# The interface between a helical minibinder and MraZ

## The starting design

The starting design is a 93-residue helical minibinder that lays its fourth helix across helices and strands of its target, the transcriptional regulator MraZ of Neisseria gonorrhoeae. All structures and binding outcomes described here are computed predictions, and none comes from an assay.

Target sequence: MFGGAHELSIDSKGRLAVPAKFRDILSRLYTPAVVATLESKHKLLMYPVAEWEKVAAQLLNLKVADNPVLRRFQNLLLHNAEILEWDSAGRVLVPAGLRKRVDFDREVVLVGRANRLELWGREQWEAEMVQALDDDPDELAFQLSQTDLQL

Starting binder sequence: MSLLEELEEKLEEYIEKLEEEYEELKEKVDEDIAEKAEEIIEKIKSGDRSPEMIEELKEDLQEIKEDNDPNMEIFMGILQLVILRMMMLKAMQ

Computed backbone of the complex, before any changes:
């Protein structure tokens, strides 16, 4: 299970040092690799191989009814998926094709999200955290009351 | 059924889906693209699961992405699943 946020830098060759604790977790899932893909211009998703396989198989089975929004989402995730293996120094190369499509370059935050990692630009991540802290507590309490979640 | 057996069964399922997709795409793409897809299937069906074969298939996948032919998108997705399954099987050995 992945947790926490790690401030990192992508070097001039496009390499990112994956924290050792994440690499240890990834290796326990039988494959020392991740699958990275594009979800939006603000972040990349990075899955353990086994978790991505589950997602991709479901996406490929979604041949139901003409839904152009879902079809574009399917193509976004599948077409941009890249298998990344780390080198002996624990670095992965974030492919130029992915780097061209996001709104960040060097300063990033790698975020653990239980079954996957997310790579964010540092500025956008900080903006998300500021917004989350500034959200109206009464509105948050109302929204939480509409879910089964209890804190 | 063991985890190894489950991984191998799913690999065979993906290979069958890959062949089915090839039959769909071969009339829609240029002959040289169809030949590349057929060669990829032959490599997979050879049973070679070496790291070298996995790397060849990754390179093949990258070439398909660079061709950017929309008729190849499903084939590419299934090929990625085959590669991932081969990687998982290799890691267990």
């Amino acid at each position: 299970m992945f947790g926490g946020a790690h401030e990192l830098s992508i070097d001039s060759k496009g390499r990112l040092a994956v924290p050792a604790k994440f690499r240890d977790i990834l290796s326990r899932l039988y494959t020392p690799a991740v699958v990275a893909t594009l979800e939006s211009k603000h972040k990349l998703l990075m899955y353990p191989v086994a978790e991505w396989e589950k997602v991709a198989a479901q996406l490929l089975n979604l041949k139901v009814a003409d839904n152009p929004v879902l079809r574009r989402f399917q193509n976004l995730l599948l077409h941009n998926a890249e298998i990344l293996e780390w080198d002996s120094a624990g670095r992965v190369l974030v492919p130029a094709g992915l780097r061209k499509r996001v709104d960040f370059d060097r300063e990033v935050v790698l975020v653990g999200r239980a079954n996957r990692l997310e790579l964010w630009g540092r500025e956008q991540w900080e903006a998300e955290m500021v917004q989350a802290l500034d959200d109206d507590p009464d509105e948050l309490a109302f929204q939480l009351s509409q879910t089964d979640l209890q804190l | 059924m063991s985890l190894l057996e489950e991984l191998e069964e799913k690999l065979e399922e993906y290979i069958e889906k890959l062949e089915e997709e090839y039959e769909e795409l071969k009339e829609k793409v240029d002959e040289d693209i169809a030949e590349k897809a057929e060669e990829i299937i032959e490599k997979i069906k050879s049973g070679d699961r070496s790291p070298e074969m996995i790397e060849e298939l990754k390179e093949d996948l990258q070439e398909i992405k660079e061709d950017n032919d929309p008729n190849m998108e499903i084939f590419m997705g299934i090929l990625q699943l085959v590669i991932l399954r081969m990687m998982m099987l290799k890691a267990m050995q």

Along binder helix 4, Leu81, Leu84, Met87 and Met88 cover a largely nonpolar target surface that includes Val35, Val49, Leu60 and Ile83. Around it, binder Lys58, Lys65 and Arg85 form salt bridges with target Glu85, Glu82 and Glu53, respectively. Each step modifies the best design so far, called the reference, and is compared with it.

## Helix 4 and the target's strands

Step 1 makes the change Met92→Ile near the end of the binder, where methionine has no lasting contact with the target. In its presence, predicted binding appears unaffected. Isoleucine finds no stable partner either, which probably explains the indifference, and the starting design remains the reference.

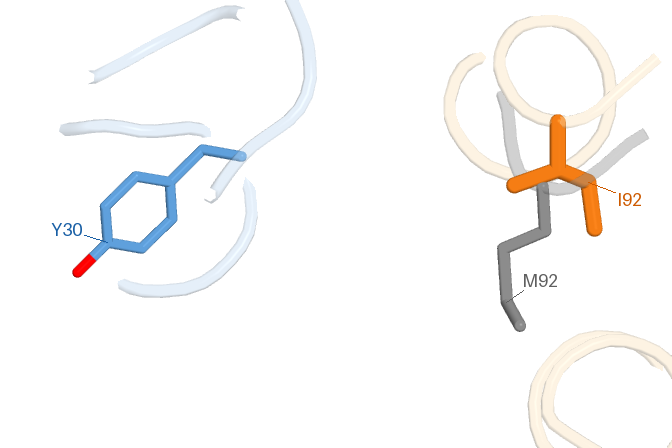
Met92→Ile near target Tyr30, with the old side chain in gray, the new one in orange and the target residue in blue. Throughout, dashed lines are the polar contacts of just the one model drawn; the text counts only contacts that most of the models share.

Step 2, Gln80→Met, replaces a side chain that hydrogen-bonds to target Trp52 and the backbone of Ala81. The outcome is a large gain in predicted binding. Methionine lies against target Ala81, Glu82 and Ile83, suggesting that a flexible nonpolar chain fits here better than an amide, which is costly to strip of water. The change is carried forward.

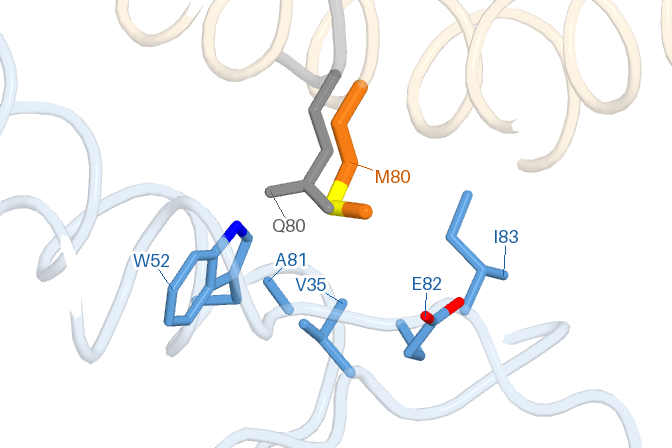
Gln80→Met among target Val35, Trp52, Ala81, Glu82 and Ile83.

Step 3 combines Gln62→Arg + Leu84→Tyr + Met87→Leu. The glutamine grazes target Glu82, the leucine touches Val35, Val49 and Ile83, and the methionine meets Pro32, Ile83 and Glu85. This binder is predicted to be far looser than the reference and is discarded. It cannot be placed reliably on the target. Tyrosine may be too bulky for the nonpolar patch, although its effect is not isolated.

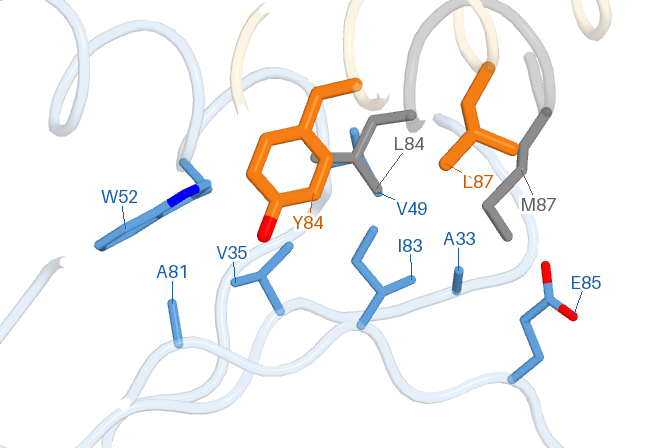
Leu84→Tyr + Met87→Leu beside target Val35, Val49, Ile83 and Glu85.

## The polar rim

Step 4, Tyr14→Arg, alters a helix 1 residue that rests against target Glu53. With arginine present, modelled binding appears diminished, so tyrosine stays. Arginine does form a salt bridge with that glutamate, but binder Glu73 loses target His79 and binder Ile78 loses target Leu60. The new charge pair may not repay these losses.

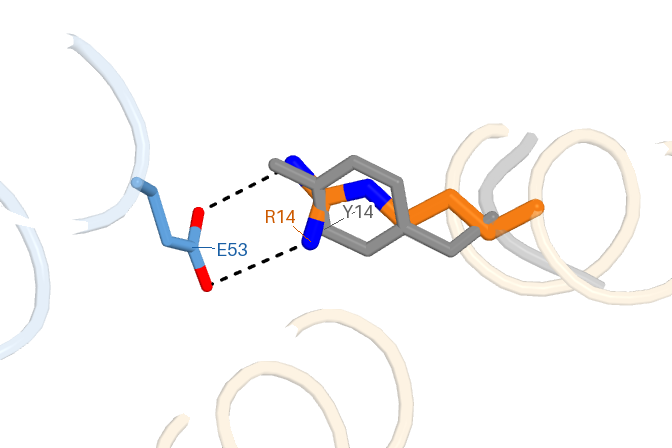
Tyr14→Arg next to target Glu53.

Step 5 introduces Lys58→Asn + Lys65→Tyr + Met80→Leu. Binder Lys58 pairs with target Glu85, binder Lys65 engages target His79, Ala81 and Glu82, and the methionine covers target Ala81 through Ile83. The result is a large loss of predicted binding, and the changes are dropped. No dependable bound arrangement emerges. Removing the lysines' charges is a plausible cause, as is a poor fit of branched leucine.

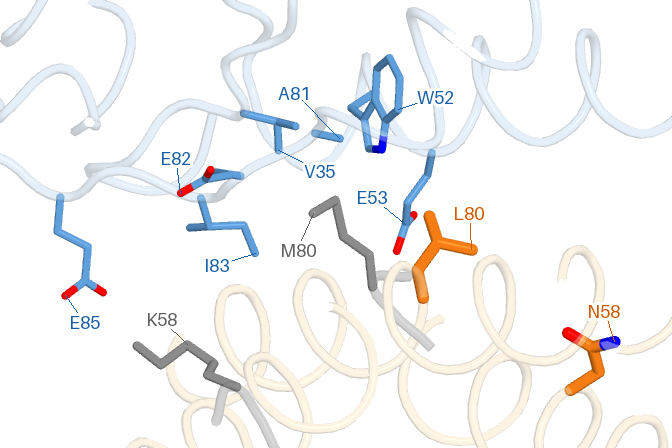
Lys58→Asn + Met80→Leu with target Trp52, Ala81, Glu82, Ile83 and Glu85.

Step 6, Met76→Thr, shortens a residue that only brushes target His79. The variant is predicted to bind on par with the reference, which is retained. Threonine makes no persistent contact, and target His79 takes a hydrogen bond from binder Asn68 in place of Glu73. The methionine seems to contribute little.

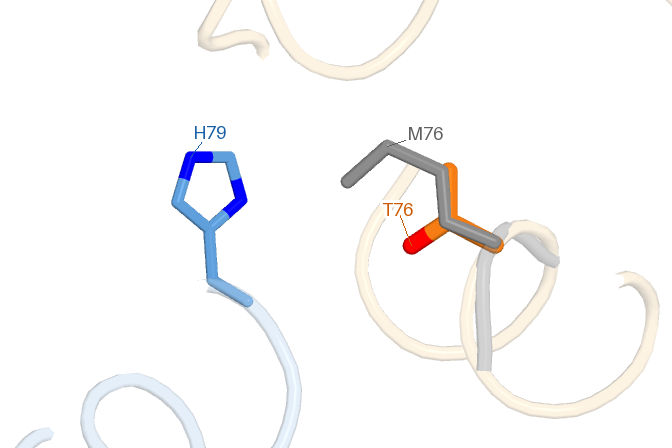
Met76→Thr near target His79.

## Helix 4 and the target's helices

Step 7 applies Leu84→Val + Met88→Arg + Ala91→Ser. The leucine sits on target Val35, Val49 and Ile83, the methionine on Pro32 and Val49, and the alanine on Pro32. With these changes, predicted binding appears enhanced, and all three enter the reference. Valine touches target Val49 and Glu53, while serine skims Tyr30 and Thr31. Arginine lies along target Val49 and Ala50 and forms a salt bridge with Glu53. Its aliphatic stem and charged tip may suit this border between nonpolar and acidic surface, though the credit belongs to the set.

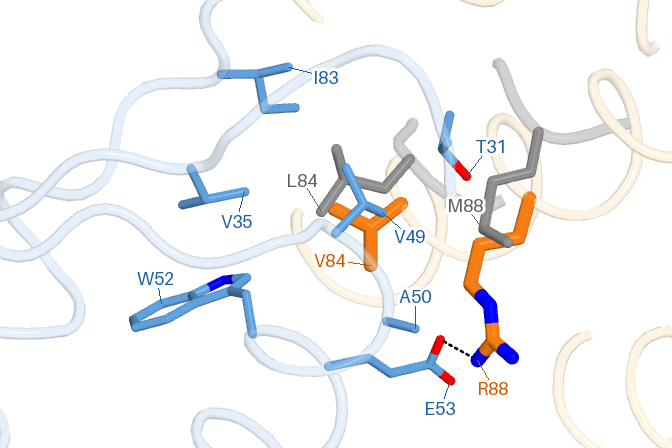
Leu84→Val + Met88→Arg against target Val49, Ala50, Glu53 and Ile83.

Step 8 makes Glu73→Asn + Met80→Val + Ser91→Thr. The glutamate hydrogen-bonds to target His79, the methionine now reaches Val35, Trp52, Ala81 and Ile83, and the serine lightly meets Tyr30 and Thr31. The outcome is a loss of computed binding, leaving the reference unchanged. Asparagine preserves the hydrogen bond and threonine remains peripheral, but valine reaches only target Ile83. An underfilled site at binder position 80 is the likeliest explanation.

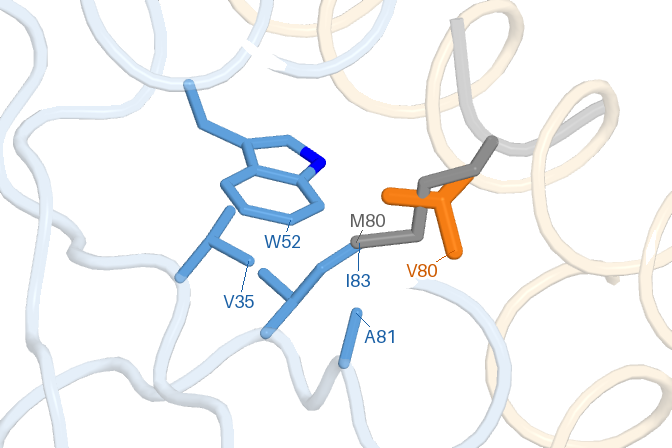
Met80→Val with target Val35, Trp52, Ala81 and Ile83.

Step 9, Gly77→Val, adds a side chain where the binder scarcely reaches target Leu60. Predicted affinity is about level with the reference, and the change is not adopted. Valine contacts target Leu60, Leu78 and His79, but binder Glu73 loses its hydrogen bond to that histidine and binder Ile74 leaves target Leu60. Gains and losses may cancel.

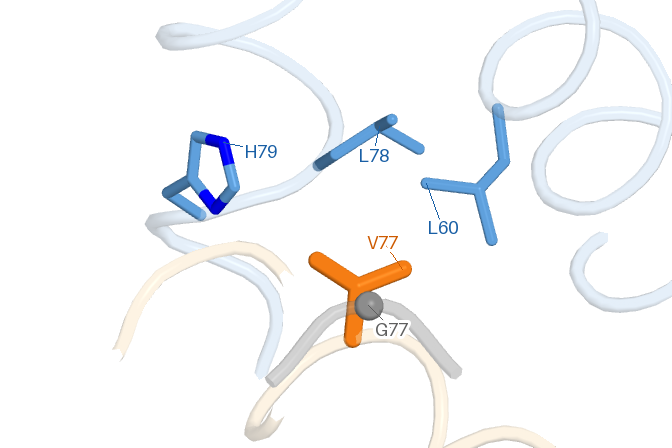
Gly77→Val facing target Leu60, Leu78 and His79.

Step 10 combines Ile64→Leu + Asn68→Val + Gly77→Val. The isoleucine has no stable target partner, while the asparagine and glycine graze target His79 and Leu60, respectively. In the presence of these changes, predicted binding appears slightly enhanced, and this design becomes the reference. Binder Val77 rests on target Leu60 and Leu78, whereas the other new residues make no lasting contact. Since Val77 alone is neutral, they may help indirectly, but the contacts do not show how.

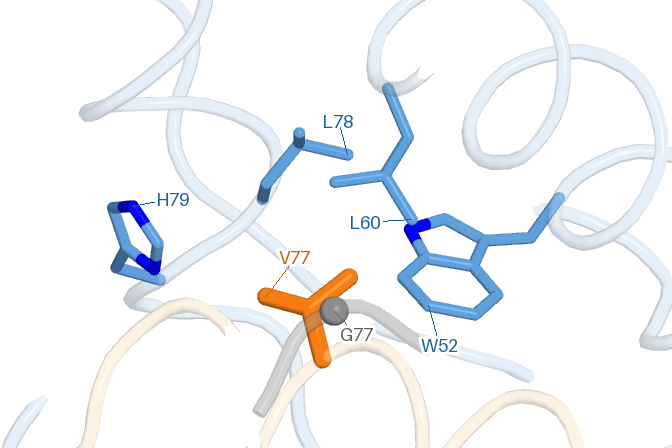
Gly77→Val with target Trp52, Leu60, Leu78 and His79.

## The central face and its acidic border

Step 11 introduces Met80→Arg + Arg85→Ile + Arg88→Glu. The methionine nestles among target Val35, Trp52 and Ala81 through Ile83, and both arginines pair with target Glu53. The outcome is a severe loss of predicted binding, and the set is rejected. No trustworthy complex is obtained. Removing both positive charges and placing a carboxylate near target Glu53 probably turns attraction into repulsion, with the share of binder Arg80 unknown.

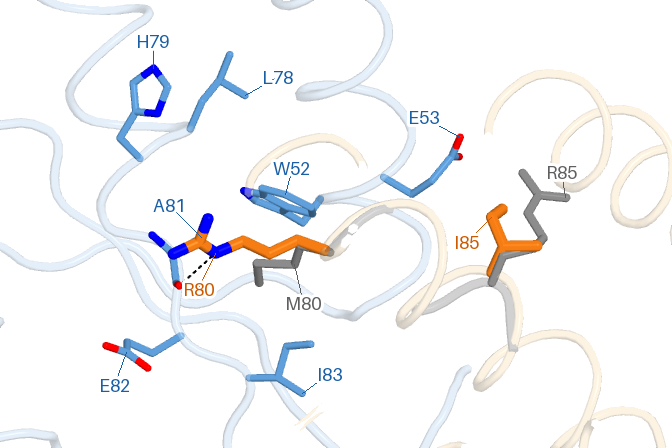
Met80→Arg + Arg85→Ile near target Trp52, Glu53, Ala81 and Ile83.

Step 12 applies Glu73→Ser + Val84→Ile + Arg88→Tyr. The glutamate leans on target His79, the valine on Val49, Glu53 and Ile83, and the arginine on Val49, Ala50 and Glu53. The variant is expected to bind much more weakly than the reference and is set aside. Its position on the target is uncertain, so a lost salt bridge and crowding near target Val49 are only possible causes.

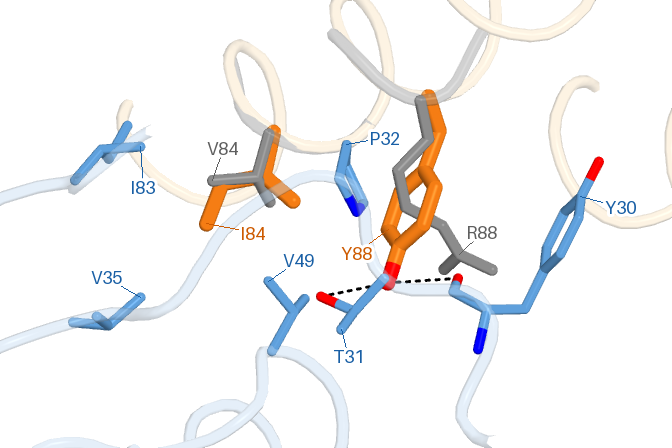
Val84→Ile + Arg88→Tyr near target Pro32, Val35, Val49 and Ile83, with the old binder superimposed on the new pose.

Step 13 makes Tyr14→Trp + Met87→Tyr + Ser91→Tyr. The original tyrosine hydrogen-bonds to target Glu53, the methionine touches Thr31 and Ile83, and the serine brushes Thr31 and Pro32. With these changes, modelled binding appears diminished, and the reference stands. Tryptophan shifts to target Ala57 and Leu60, and both new tyrosines hydrogen-bond to target Glu85. However, binder Lys58 and Lys65 lose their salt bridges, which may outweigh the added aromatic packing.

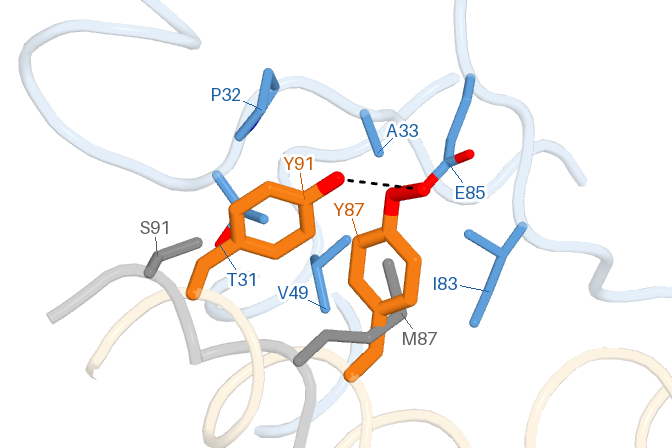
Met87→Tyr + Ser91→Tyr beside target Thr31, Pro32, Ile83 and Glu85.

Step 14 combines Lys65→Ser + Met80→Glu + Leu81→Met. The lysine holds target Glu82 and the Ala81 backbone, the methionine occupies the site by Trp52 and Ile83, and the leucine contacts Trp52 and Glu53. The result is a large loss of computed binding, and nothing is kept. The binder has no well-defined placement. Plausibly, a carboxylate is hard to bury beside an acidic strand, especially as a nearby salt bridge disappears.

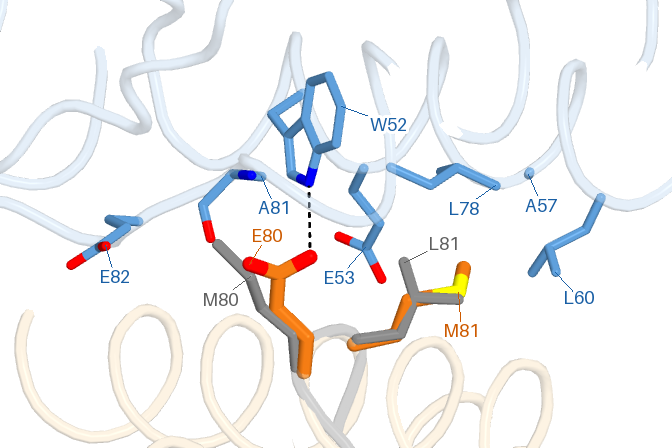
Met80→Glu + Leu81→Met among target Trp52, Glu53, Leu60, Ala81 and Glu82.

Step 15 introduces Glu73→Arg + Val77→Glu + Val84→Arg. The glutamate touches target His79, the first valine Leu60 and Leu78, and the second Val49, Glu53 and Ile83. This binder is predicted to be far looser than the reference and is not retained. Its contacts cannot be assigned with confidence, but charges in place of both valines probably disrupt the nonpolar face.

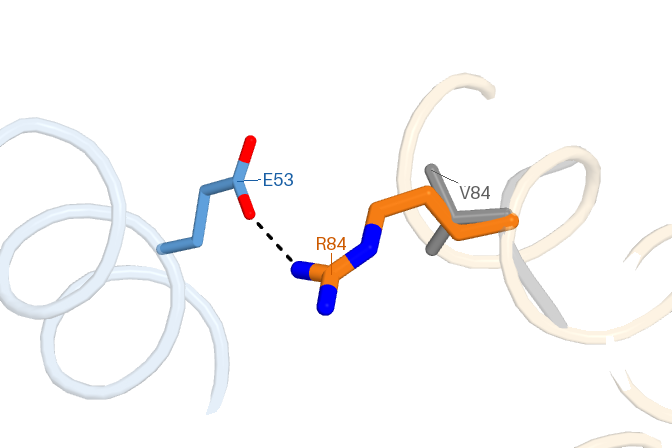
Val84→Arg and target Glu53, with the old binder overlaid on the new pose.

## The target segment from Leu78 to Ile83

Step 16, Met80→Lys, replaces the side chain lying against target Val35, Trp52, Ala81, Glu82 and Ile83. In its presence, predicted binding appears essentially unchanged, and methionine stays. Lysine still touches target Trp52 and Ala81, and it hydrogen-bonds to the backbone of Leu78, His79 and Ala81. Its slender chain seems to mimic methionine, while backbone carbonyls may compensate for burying its charge.

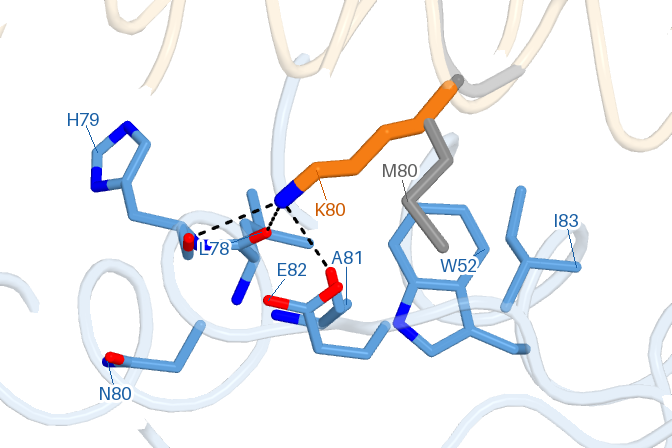
Met80→Lys with target Trp52 and Leu78 through Ile83.

Step 17 applies Glu73→Asn + Leu79→Val + Ser91→Ala. The glutamate rests on target His79, the leucine has no regular target contact, and the serine grazes target Thr31 and Pro32. The outcome is a loss of predicted binding, so the reference holds. Asparagine hydrogen-bonds to the histidine, and the other new residues remain marginal. Binder Lys65 loses its salt bridge to target Glu82, a possible cause that the local contacts do not explain.

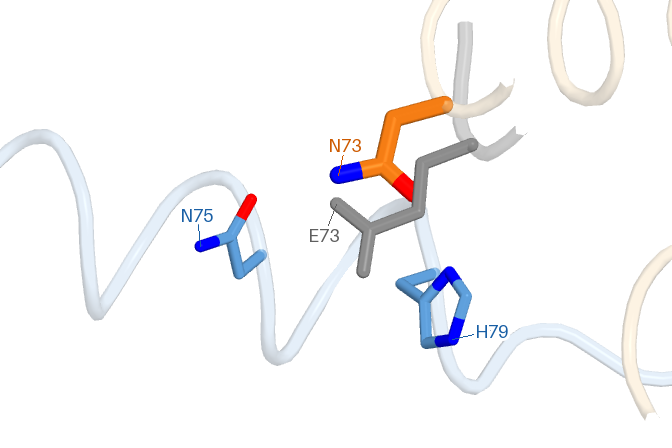
Glu73→Asn near target Asn75 and His79.

Step 18 makes Met80→Phe + Val84→Ile + Lys90→Ala. The methionine contacts target Val35, Trp52 and Ala81 through Ile83, the valine meets Val49, Glu53 and Ile83, and the lysine has no settled partner. Computed binding is far weaker than that of the reference, and the changes are discarded. The new side chains touch the same target residues as the old, although binder Leu81 loses target Trp52. The contacts hardly explain so large an effect, but extra bulk may strain the fit.

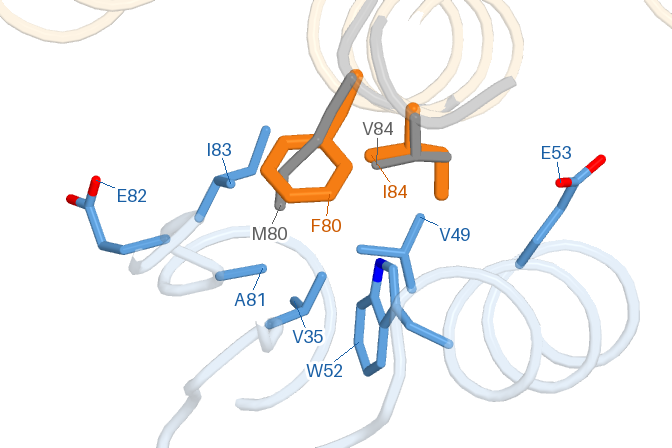
Met80→Phe + Val84→Ile against target Val35, Val49, Trp52 and Ile83.

## The interface as a whole

The best design is that of step 10, carrying Ile64→Leu + Asn68→Val + Gly77→Val + Gln80→Met + Leu84→Val + Met88→Arg + Ala91→Ser. It is predicted to bind far better than the starting design, and its interface is modelled with moderate confidence.

Final binder sequence: MSLLEELEEKLEEYIEKLEEEYEELKEKVDEDIAEKAEEIIEKIKSGDRSPEMIEELKEDLQELKEDVDPNMEIFMVILMLVIVRMMRLKSMQ

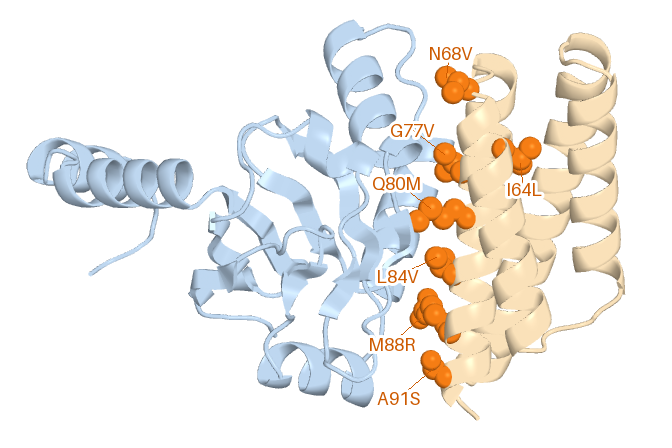
The final complex, with the target in pale blue, the binder in pale orange and side chains that differ from the start as orange spheres.

The predictions favor a binder whose helix 4 presents a compact nonpolar face at positions 77, 80, 81, 84 and 87. The evidence is clearest at position 80, which suits a long, slender, flexible side chain: methionine, or lysine about equally. Valine is accommodated at 77 and 84, although its advantage appears only alongside other changes. Around this face, the favored design sets Lys58 and Lys65 against target Glu85 and Glu82, and binder Tyr14, Arg85 and Arg88 against target Glu53. The changes at binder positions 76 and 92 matter little.

The predictions disfavor arginine at binder position 14. They also disfavor combinations that remove the rim's salt bridges, enlarge position 84, place acids at 77, 80 or 88, or put branched or aromatic residues at 80. Added contact alone does not ensure a predicted gain, and side chains do best when they fit the nonpolar patch while preserving the charge pairs around it.